# A nanobody against a DUF4440 domain protein

The target was a DUF4440 domain-containing protein from Pseudomonadota. The nanobody was modelled against a largely hydrophobic patch of its strands, bordered by helix and loops. All structures and binding outcomes here were computed rather than measured.

Target sequence: MAVGAVHLPLLDHVLEALLHPSFREFGRSGAHYTRQEIVDSVSTQDVTAVIWSQDFAVEALAENLALLTYRSARVNEQGQLERHTNRASLWQRTDGGWKMRFHQGTATSGFEKQADSLSKKKLLPHYPRPERPIWPSTPK

Starting nanobody: QVQLQESGGGLVQPGGSLRLSCAASGTISIFNEMGWYRQAPGKERELVASIFLLELKTYAESVEGRFTISRDNVKNTLYLQMNSLKPEDTAMYYCRDITRNSWGQGTQVTVSS

Predicted complex (target, then binder):
């Protein structure tokens, strides 16, 4: 399931609340970032950048562990997508809720933006036989 | 800051169904863990169901198989479908954005003859 109207900012709320104490990231450039480096970078981050994300898929690997994958891109001033990135995140459930344990971005080739066609689709009634929606719900 | 508004509560007979809705004033992303809680008179508030990301759901043992949590990211709305209702399901039901620790005002569900 892709939701074009849902922006996936690199965390549009308090970043510290979402990060596991042992969080680390391999960035799109190949750089390795610790939790503290990410937290420290928030005060210098350019919050005017617009990030588009789509093609979310989640897989429960265990009761307290999930893999999230999706694709993202930066929206430039002309409304075009650039810096296309495949993204993966491991999420771990703790007593304080789900926390991001690991994130990786990998540069990739372009993809088409899907938001408007998906946001306008009316889901069929819950019958077990759609021939094949072009964009199925996230696998379960 | 996000404001949450529940609706859909009411009086229903045992065995009946209700669908609760929770409308959010701001965007609820898949990174917001959302939940339904309930509080019966004289009891502590308890988690009924939660949803995180797209489909990672949990349920209290007492409602599993009868209740279904879901979300509509286009409408920015969280749902609780309650089937096979029992008198012990009578409570005030609250929507919560668990990640932001924001609560709705609650909607009353009463199951009685």
């Amino acid at each position: 399931m892709a939701v074009g109207a849902v922006h996936l900012p690199l965390l549009d709320h308090v970043l510290e609340a979402l990060l596991h104490p042992s969080f680390r990231e391999f960035g799109r450039s190949g750089a390795h970032y610790t939790r503290q480096e990410i937290v420290d970078s928030v005060s210098t981050q350019d919050v005017t950048a617009v990030i588009w994300s789509q093609d979310f898929a989640v897989e429960a690997l265990a009761e307290n562990l999930a893999l999230l994958t999706y694709r993202s891109a930066r929206v430039n001033e002309q409304g075009q997508l650039e810096r296309h990135t495949n993204r993966a995140s491991l999420w771990q459930r703790t007593d304080g809720g789900w926390k991001m344990r690991f994130h990786q971005g990998t540069a990739t080739s372009g993809f088409e933006k899907q938001a408007d066609s998906l946001s306008k689709k009316k889901l069929l009634p819950h019958y077990p036989r759609p021939e094949r929606p072009i964009w199925p719900s996230t696998p379960k | 800051q996000v404001q949450l508004q529940e609706s859909g509560g009411g009086l229903v007979q045992p065995g009946g169904s209700l669908r609760l809705s929770c409308a959010a004033s701001g965007t609820i992303s898949i990174f917001n863990e959302m939940g339904w809680y309930r509080q019966a008179p004289g009891k502590e508030r308890e988690l009924v169901a939660s949803i995180f990301l797209l489909e990672l759901k949990t349920y209290a043992e007492s409602v599993e198989g009868r209740f279904t949590i879901s979300r509509d990211n286009v409408k920015n709305t969280l749902y609780l479908q309650m089937n096979s209702l029992k008198p012990e399901d009578t409570a005030m039901y609250y929507c919560r954005d668990i990640t932001r620790n924001s609560w709705g005002q609650g909607t009353q569900v009463t199951v009685s003859s």

Numbering runs sequentially along each chain, not by an antibody scheme. At the start, the binder's F31, F52, L53 and L56 covered a target surface that included V58, L68, W91 and W98, while the binder's E33 formed a salt bridge with target R93.

## CDR1 and CDR2 over the strands

The first mutant carried I30R in CDR1, where the isoleucine packed against target F56. Swapping in arginine was predicted to make a stronger binder, and this became the current lead. The pose shifted, and R30 still lay against F56. Arginine's long aliphatic stem can stand in for a hydrophobic side chain while its charge reaches solvent, though the contacts alone did not explain the gain.

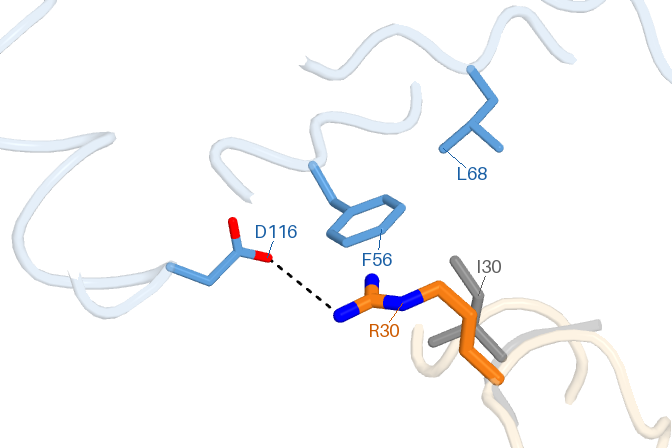
I30R near target F56, L68 and D116, with the old side chain gray, the new one orange and target residues blue. Each close-up shows one of several predicted models, with close polar atoms joined by dashes; the description keeps to bonds found in a majority of the models.

In CDR2, E55V replaced a glutamate that rested on target V58. In silico, the swap left affinity about the same, and it was set aside. Valine touched the same residue in a shifted pose, suggesting that this contact did not need the charge.

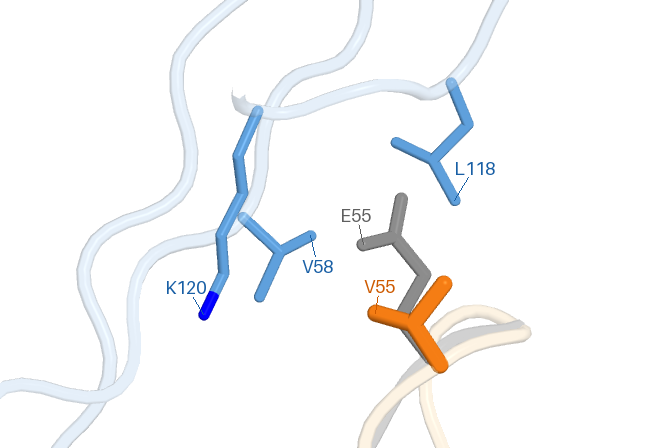
E55V near target V58, L118 and K120.

## CDR1 and CDR3 beside the helix

The next mutant combined N32S and T99N. The binder's N32 had no steady partner, and its T99 only grazed target V14 and L18. With the current lead as the baseline, the pair raised predicted affinity, and both swaps were carried forward.

N99 hydrogen-bonded to the backbone of target A17 and W98 and packed against A17, L18 and G97, while S32 just brushed L18. As the pose moved, the binder's F31 gained target L18, its E33 gained target W98, and its S50 hydrogen-bonded to target R93. An amide suits exposed backbone, so the asparagine was a plausible contributor, although this mutant could not separate the swaps.

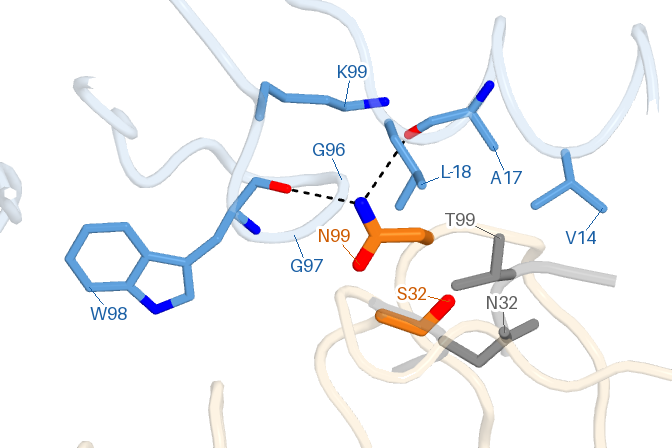
T99N and N32S near target A17, L18, G97 and W98.

S29A and R100F came together. The serine lightly touched target V14 and L18, and the arginine packed on V14. Predicted affinity stood about level with that of the current lead, which was retained. A29 had no steady contact, while F100 lay on target V14 and A17. The shifted pose also brought binder I28 onto target V14 and binder R30 onto target I134. Extra hydrophobic contact at this edge apparently added little, or was offset by other changes.

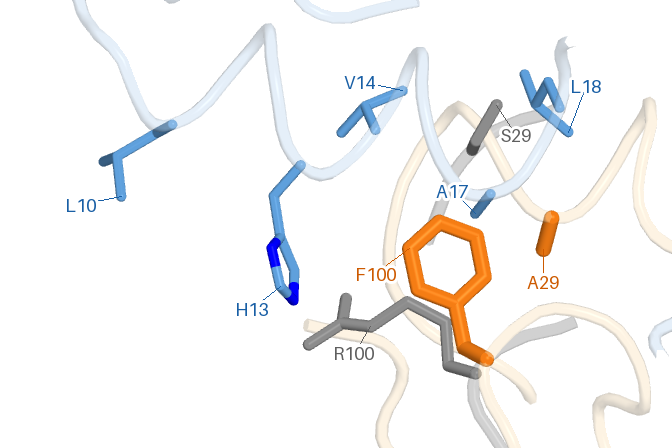
R100F and S29A near target H13, V14, A17 and L18.

## CDR2 and its flank

T58S removed a methyl group from a binder residue that scarcely reached target R93. The computed result was no real change in affinity, and the swap was not kept. Serine grazed R93 just as lightly despite a shift in pose, so the methyl probably did little.

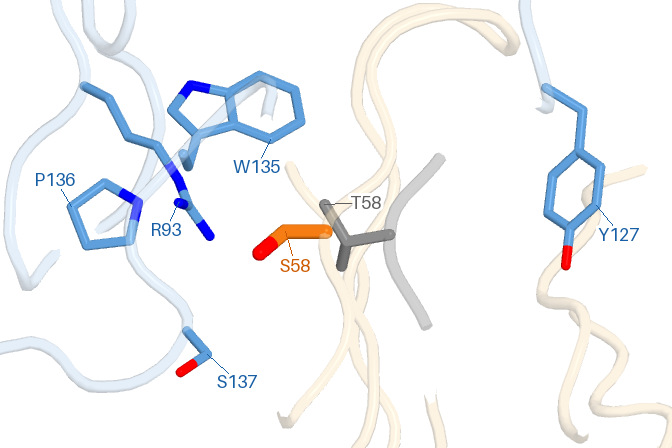
T58S near target R93, Y127 and W135.

Next door, Y59I replaced a tyrosine with no consistent target contact. Swapping in isoleucine was predicted to give about as good a binder, and the current lead stayed. The pose moved and I59 only brushed target W135, as might be expected of a peripheral position.

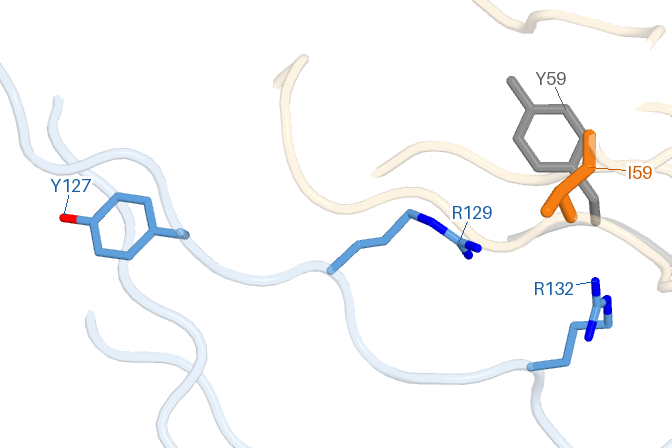
Y59I near target Y127, R129 and R132.

F52L and L53W were then paired. The binder's F52 sat against target W91 and W98, and its L53 against target V58 and L68. In silico, affinity fell sharply, and the mutant was dropped. No reliable pose emerged. Losing an aromatic ring against the tryptophans, or forcing a bulky one in beside it, could each have spoiled the fit.

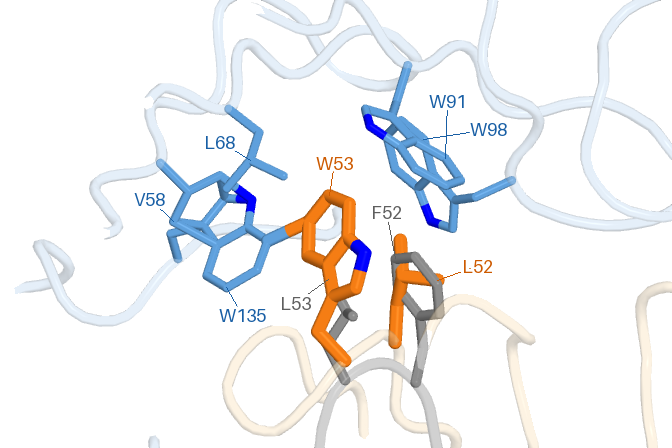
F52L and L53W near target V58, L68, W91 and W98.

E55V returned, now with Y59G. The glutamate still rested on target V58, and the tyrosine had no steady partner. Relative to the current lead, the pair raised predicted affinity, and this mutant took its place.

V55 packed on target V58 and A60, while G59 made no steady contact. In the rearranged pose, binder R30 formed a salt bridge with target D116, binder E33 packed on target R93, and binder L53 reached target L118. The binder's S50 lost its hydrogen bond to R93, and its L56 left target V58 and W98. Since E55V alone had been neutral on an earlier lead, glycine may have let CDR2 settle where valine was useful, but Y59G was never tried alone.

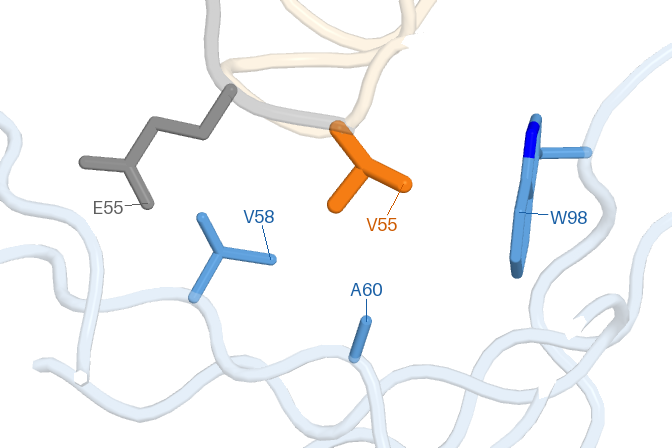
E55V near target V58, A60 and W98, with the old binder laid onto the new pose.

## Around the target's tryptophans

F52L was next combined with I98L. The binder's F52 lay on target W91 and W98, and its I98, in CDR3, on target G96 and G97. Predicted affinity stood far below that of the current lead, and neither swap was kept. The complex could not be modelled with confidence. F52L was common to both mutants that had behaved this way, which cast suspicion on it without clearing I98L.

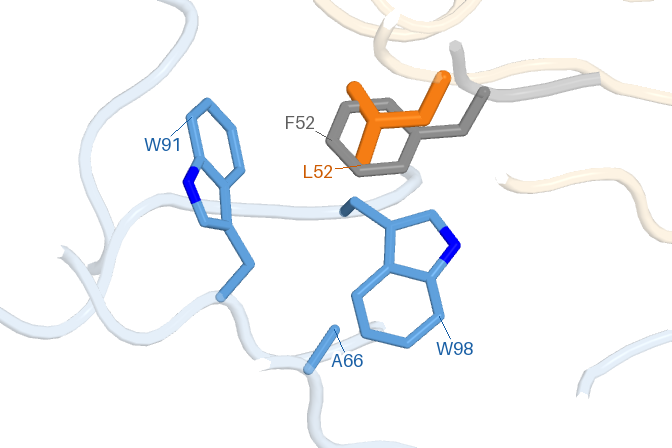
F52L near target A66, W91 and W98.

L53E and L54F altered neighboring CDR2 leucines. L53 packed on target V58, L68 and L118, while L54 lay along target L118, S119 and K120, with a backbone hydrogen bond to K120. The computed result was a large loss in affinity, and the mutant was discarded. Both new side chains touched only V58. The displaced binder also lost V55's packing and the salt bridge from its K57 to target E63. A carboxylate on a hydrophobic patch was probably costly, and the larger ring may have added to the trouble.

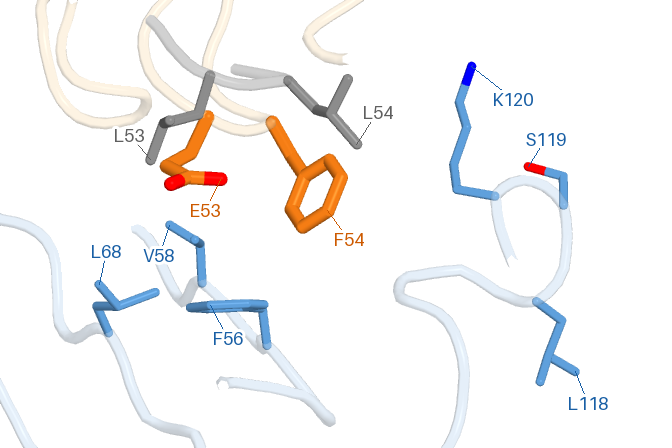
L53E and L54F near target V58, L68, L118, S119 and K120.

Another mutant paired F31M with K57T. The binder's F31 packed on target L18, L68 and W91. Its K57 formed the salt bridge with target E63 and lay against target R93, despite their like charges. These swaps were predicted to leave a weaker binder and were not kept.

M31 held L18 and W91 but lost L68, and T57 had no steady contact. The pose shifted, returning binder L56 to target W98 but separating binder L53, L54 and V55 from target L118, S119 and A60, respectively. Either the missing ring or the missing salt bridge could have accounted for the loss.

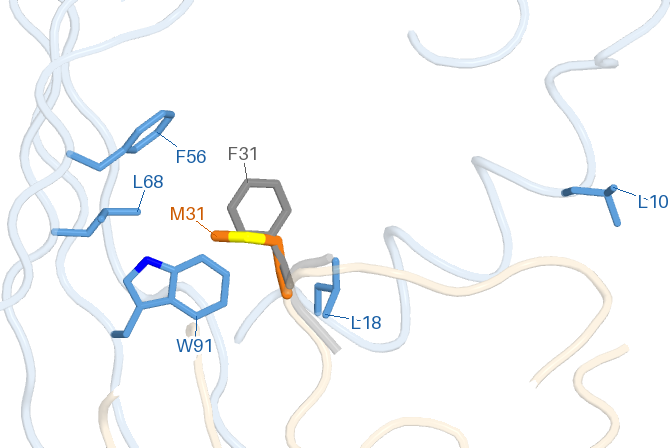
F31M near target L18, L68 and W91.

S50T and F52Y each added a small group, one to a serine that grazed target R93, the other to the ring on target W91 and W98. In silico, the pair lowered affinity greatly and was rejected. With no trustworthy pose, there were no contacts to show which addition mattered.

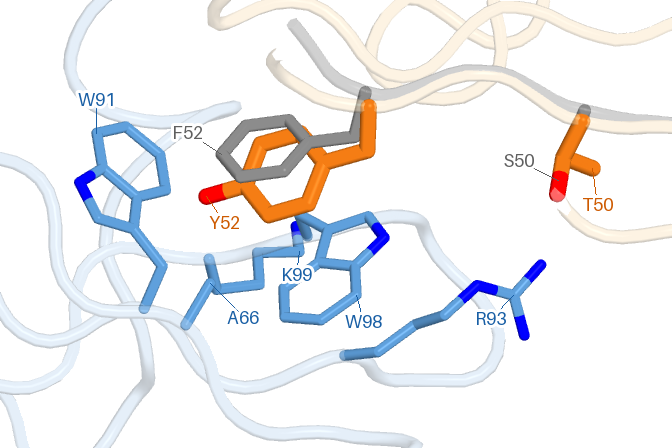
S50T and F52Y near target W91, R93 and W98, with the mutant laid onto the earlier design's pose.

N99Q lengthened the CDR3 amide that hydrogen-bonded to the backbone of target A17 and W98 and packed on G97. Against the current lead, it lowered predicted affinity steeply and was dropped. Glutamine packed on target A17, L18 and G97 and kept the bond to W98, but lost the one to A17. Binder L56 regained target V58, while the binder's R30 salt bridge, E33 packing on R93 and L53 packing on L118 disappeared. The extra methylene probably made the side chain too long to bridge the backbone without moving the binder.

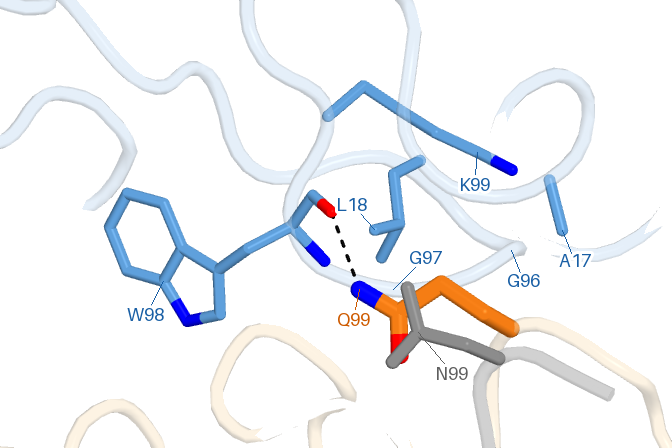
N99Q near target A17, L18, G97 and W98.

F52Y was then tried alone, adding a hydroxyl to the ring against target W91 and W98. Predicted affinity stood far below that of the current lead, which remained in place. Again no dependable pose was found. This swap therefore sufficed without S50T, perhaps because the hydrophobic site offered the hydroxyl neither room nor a partner.

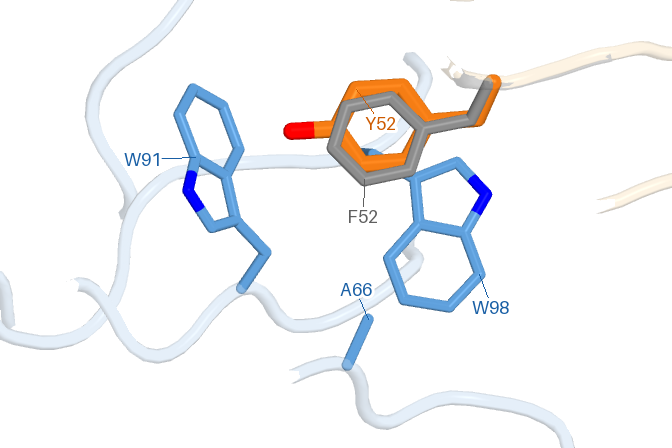
F52Y near target A66, W91 and W98, with the mutant laid onto the earlier design's pose.

F52D and L54I changed that same ring along with the leucine lining target L118, S119 and K120. The computed outcome was a large loss in affinity with no convincing pose, and both were discarded. A small, charged aspartate seemed a poor match for the tryptophans, though the effect of L54I could not be separated.

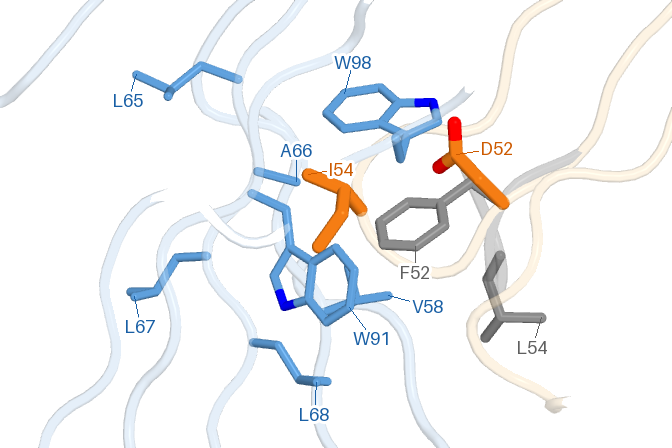
F52D and L54I near target V58, L68, W91 and W98, with the mutant laid onto the earlier design's pose.

## The loop before target W98

E33Y was paired with I98N. The binder's E33 packed on target R93, G97 and W98, formed a salt bridge with R93 and hydrogen-bonded to the W98 backbone. The binder's I98 covered target G96 and G97. The swaps were predicted to make a far weaker binder and were not kept. No pose could be assigned confidently. Tyrosine could not reproduce the salt bridge, and asparagine offered less nonpolar surface, so either might have been responsible.

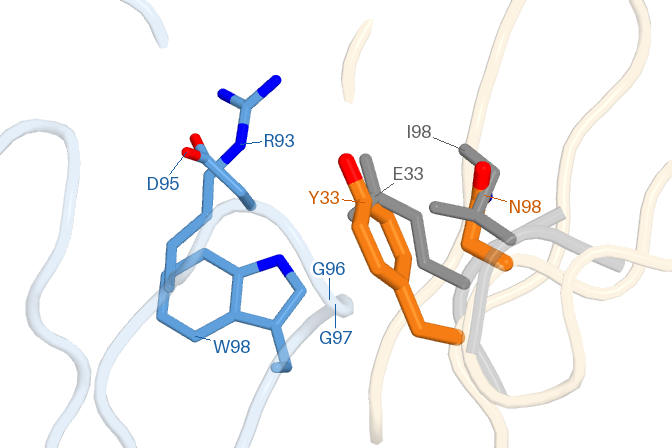
E33Y and I98N near target R93, G96, G97 and W98.

F31M reappeared with I98Y, changing the ring on target L18, L68 and W91 and the isoleucine over the target's glycines. In silico, affinity dropped a long way, and the current lead stayed. This time M31 kept all the ring's partners, while Y98 touched only G97. In the shifted pose, binder L54 gained target V58, but binder K57 and N99 lost their packing on target R93 and G97, respectively. Tyrosine may have been too bulky for the loop, though methionine could also have packed less well.

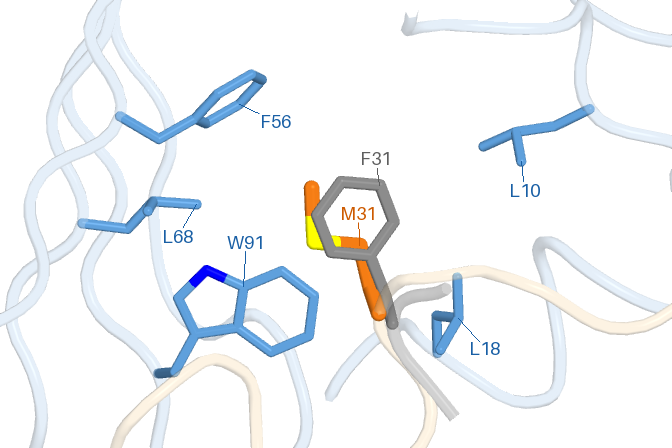
F31M near target L18, L68 and W91.

N99T restored the original threonine in place of the asparagine bonded to the backbone of target A17 and W98. With the current lead as the baseline, it lowered predicted affinity, and asparagine was retained. Threonine packed on target A17 and L18 but made neither hydrogen bond. Binder E33 also lost its packing on target R93, and binder I98 left target G97. Together with N99Q, this suggested that both the amide and its reach mattered.

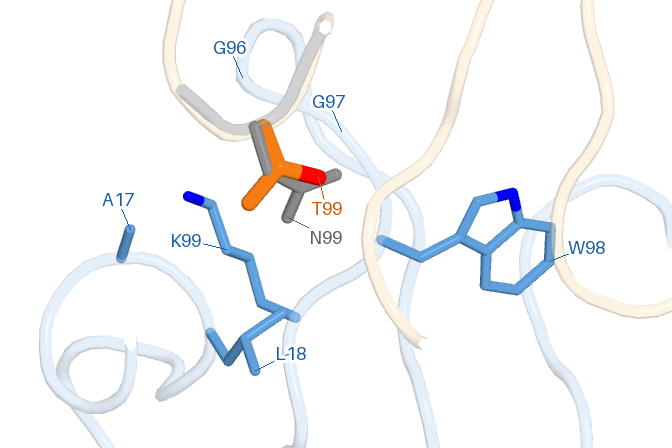
N99T near target A17, L18, G97 and W98.

## What the target wants

The best design carried I30R, N32S, E55V, Y59G and T99N. It had a confidently modelled interface and was predicted to bind far better than the starting nanobody.

Final sequence: QVQLQESGGGLVQPGGSLRLSCAASGTISRFSEMGWYRQAPGKERELVASIFLLVLKTGAESVEGRFTISRDNVKNTLYLQMNSLKPEDTAMYYCRDINRNSWGQGTQVTVSS

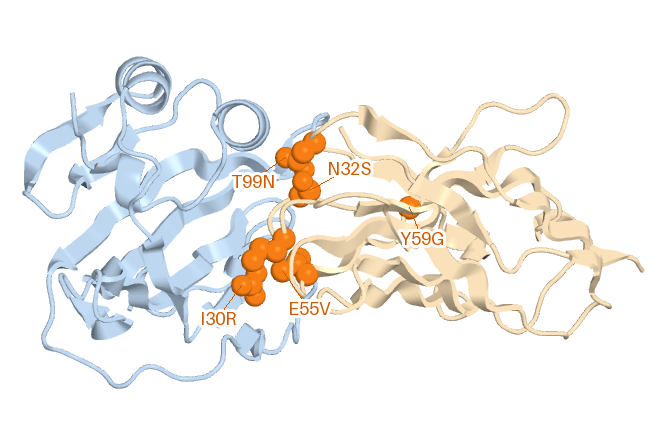
The final complex, with the target pale blue, the binder pale orange and side chains that differ from the start as orange spheres.

The predictions favor a hydrophobic center, above all phenylalanine at binder position 52 against target W91 and W98. Around it, the binder's F31, L53, L54 and V55 cover the nonpolar surface, and its I98 lies over the target's glycines, though support for these comes from paired swaps.

At the rim, they favor asparagine at binder position 99 to bridge the backbone of target A17 and W98, and arginine at 30 to lie on target F56 within reach of D116. The salt bridges from binder E33 to target R93 and binder K57 to target E63 also look worth keeping. Binder positions 29, 58 and 100 appear more tolerant, and 59 needs no large side chain.

The changes to avoid are replacing the binder's F52, even with tyrosine, lengthening its N99 or removing that amide and, less certainly, putting charge or extra bulk at binder positions 53, 54 and 98.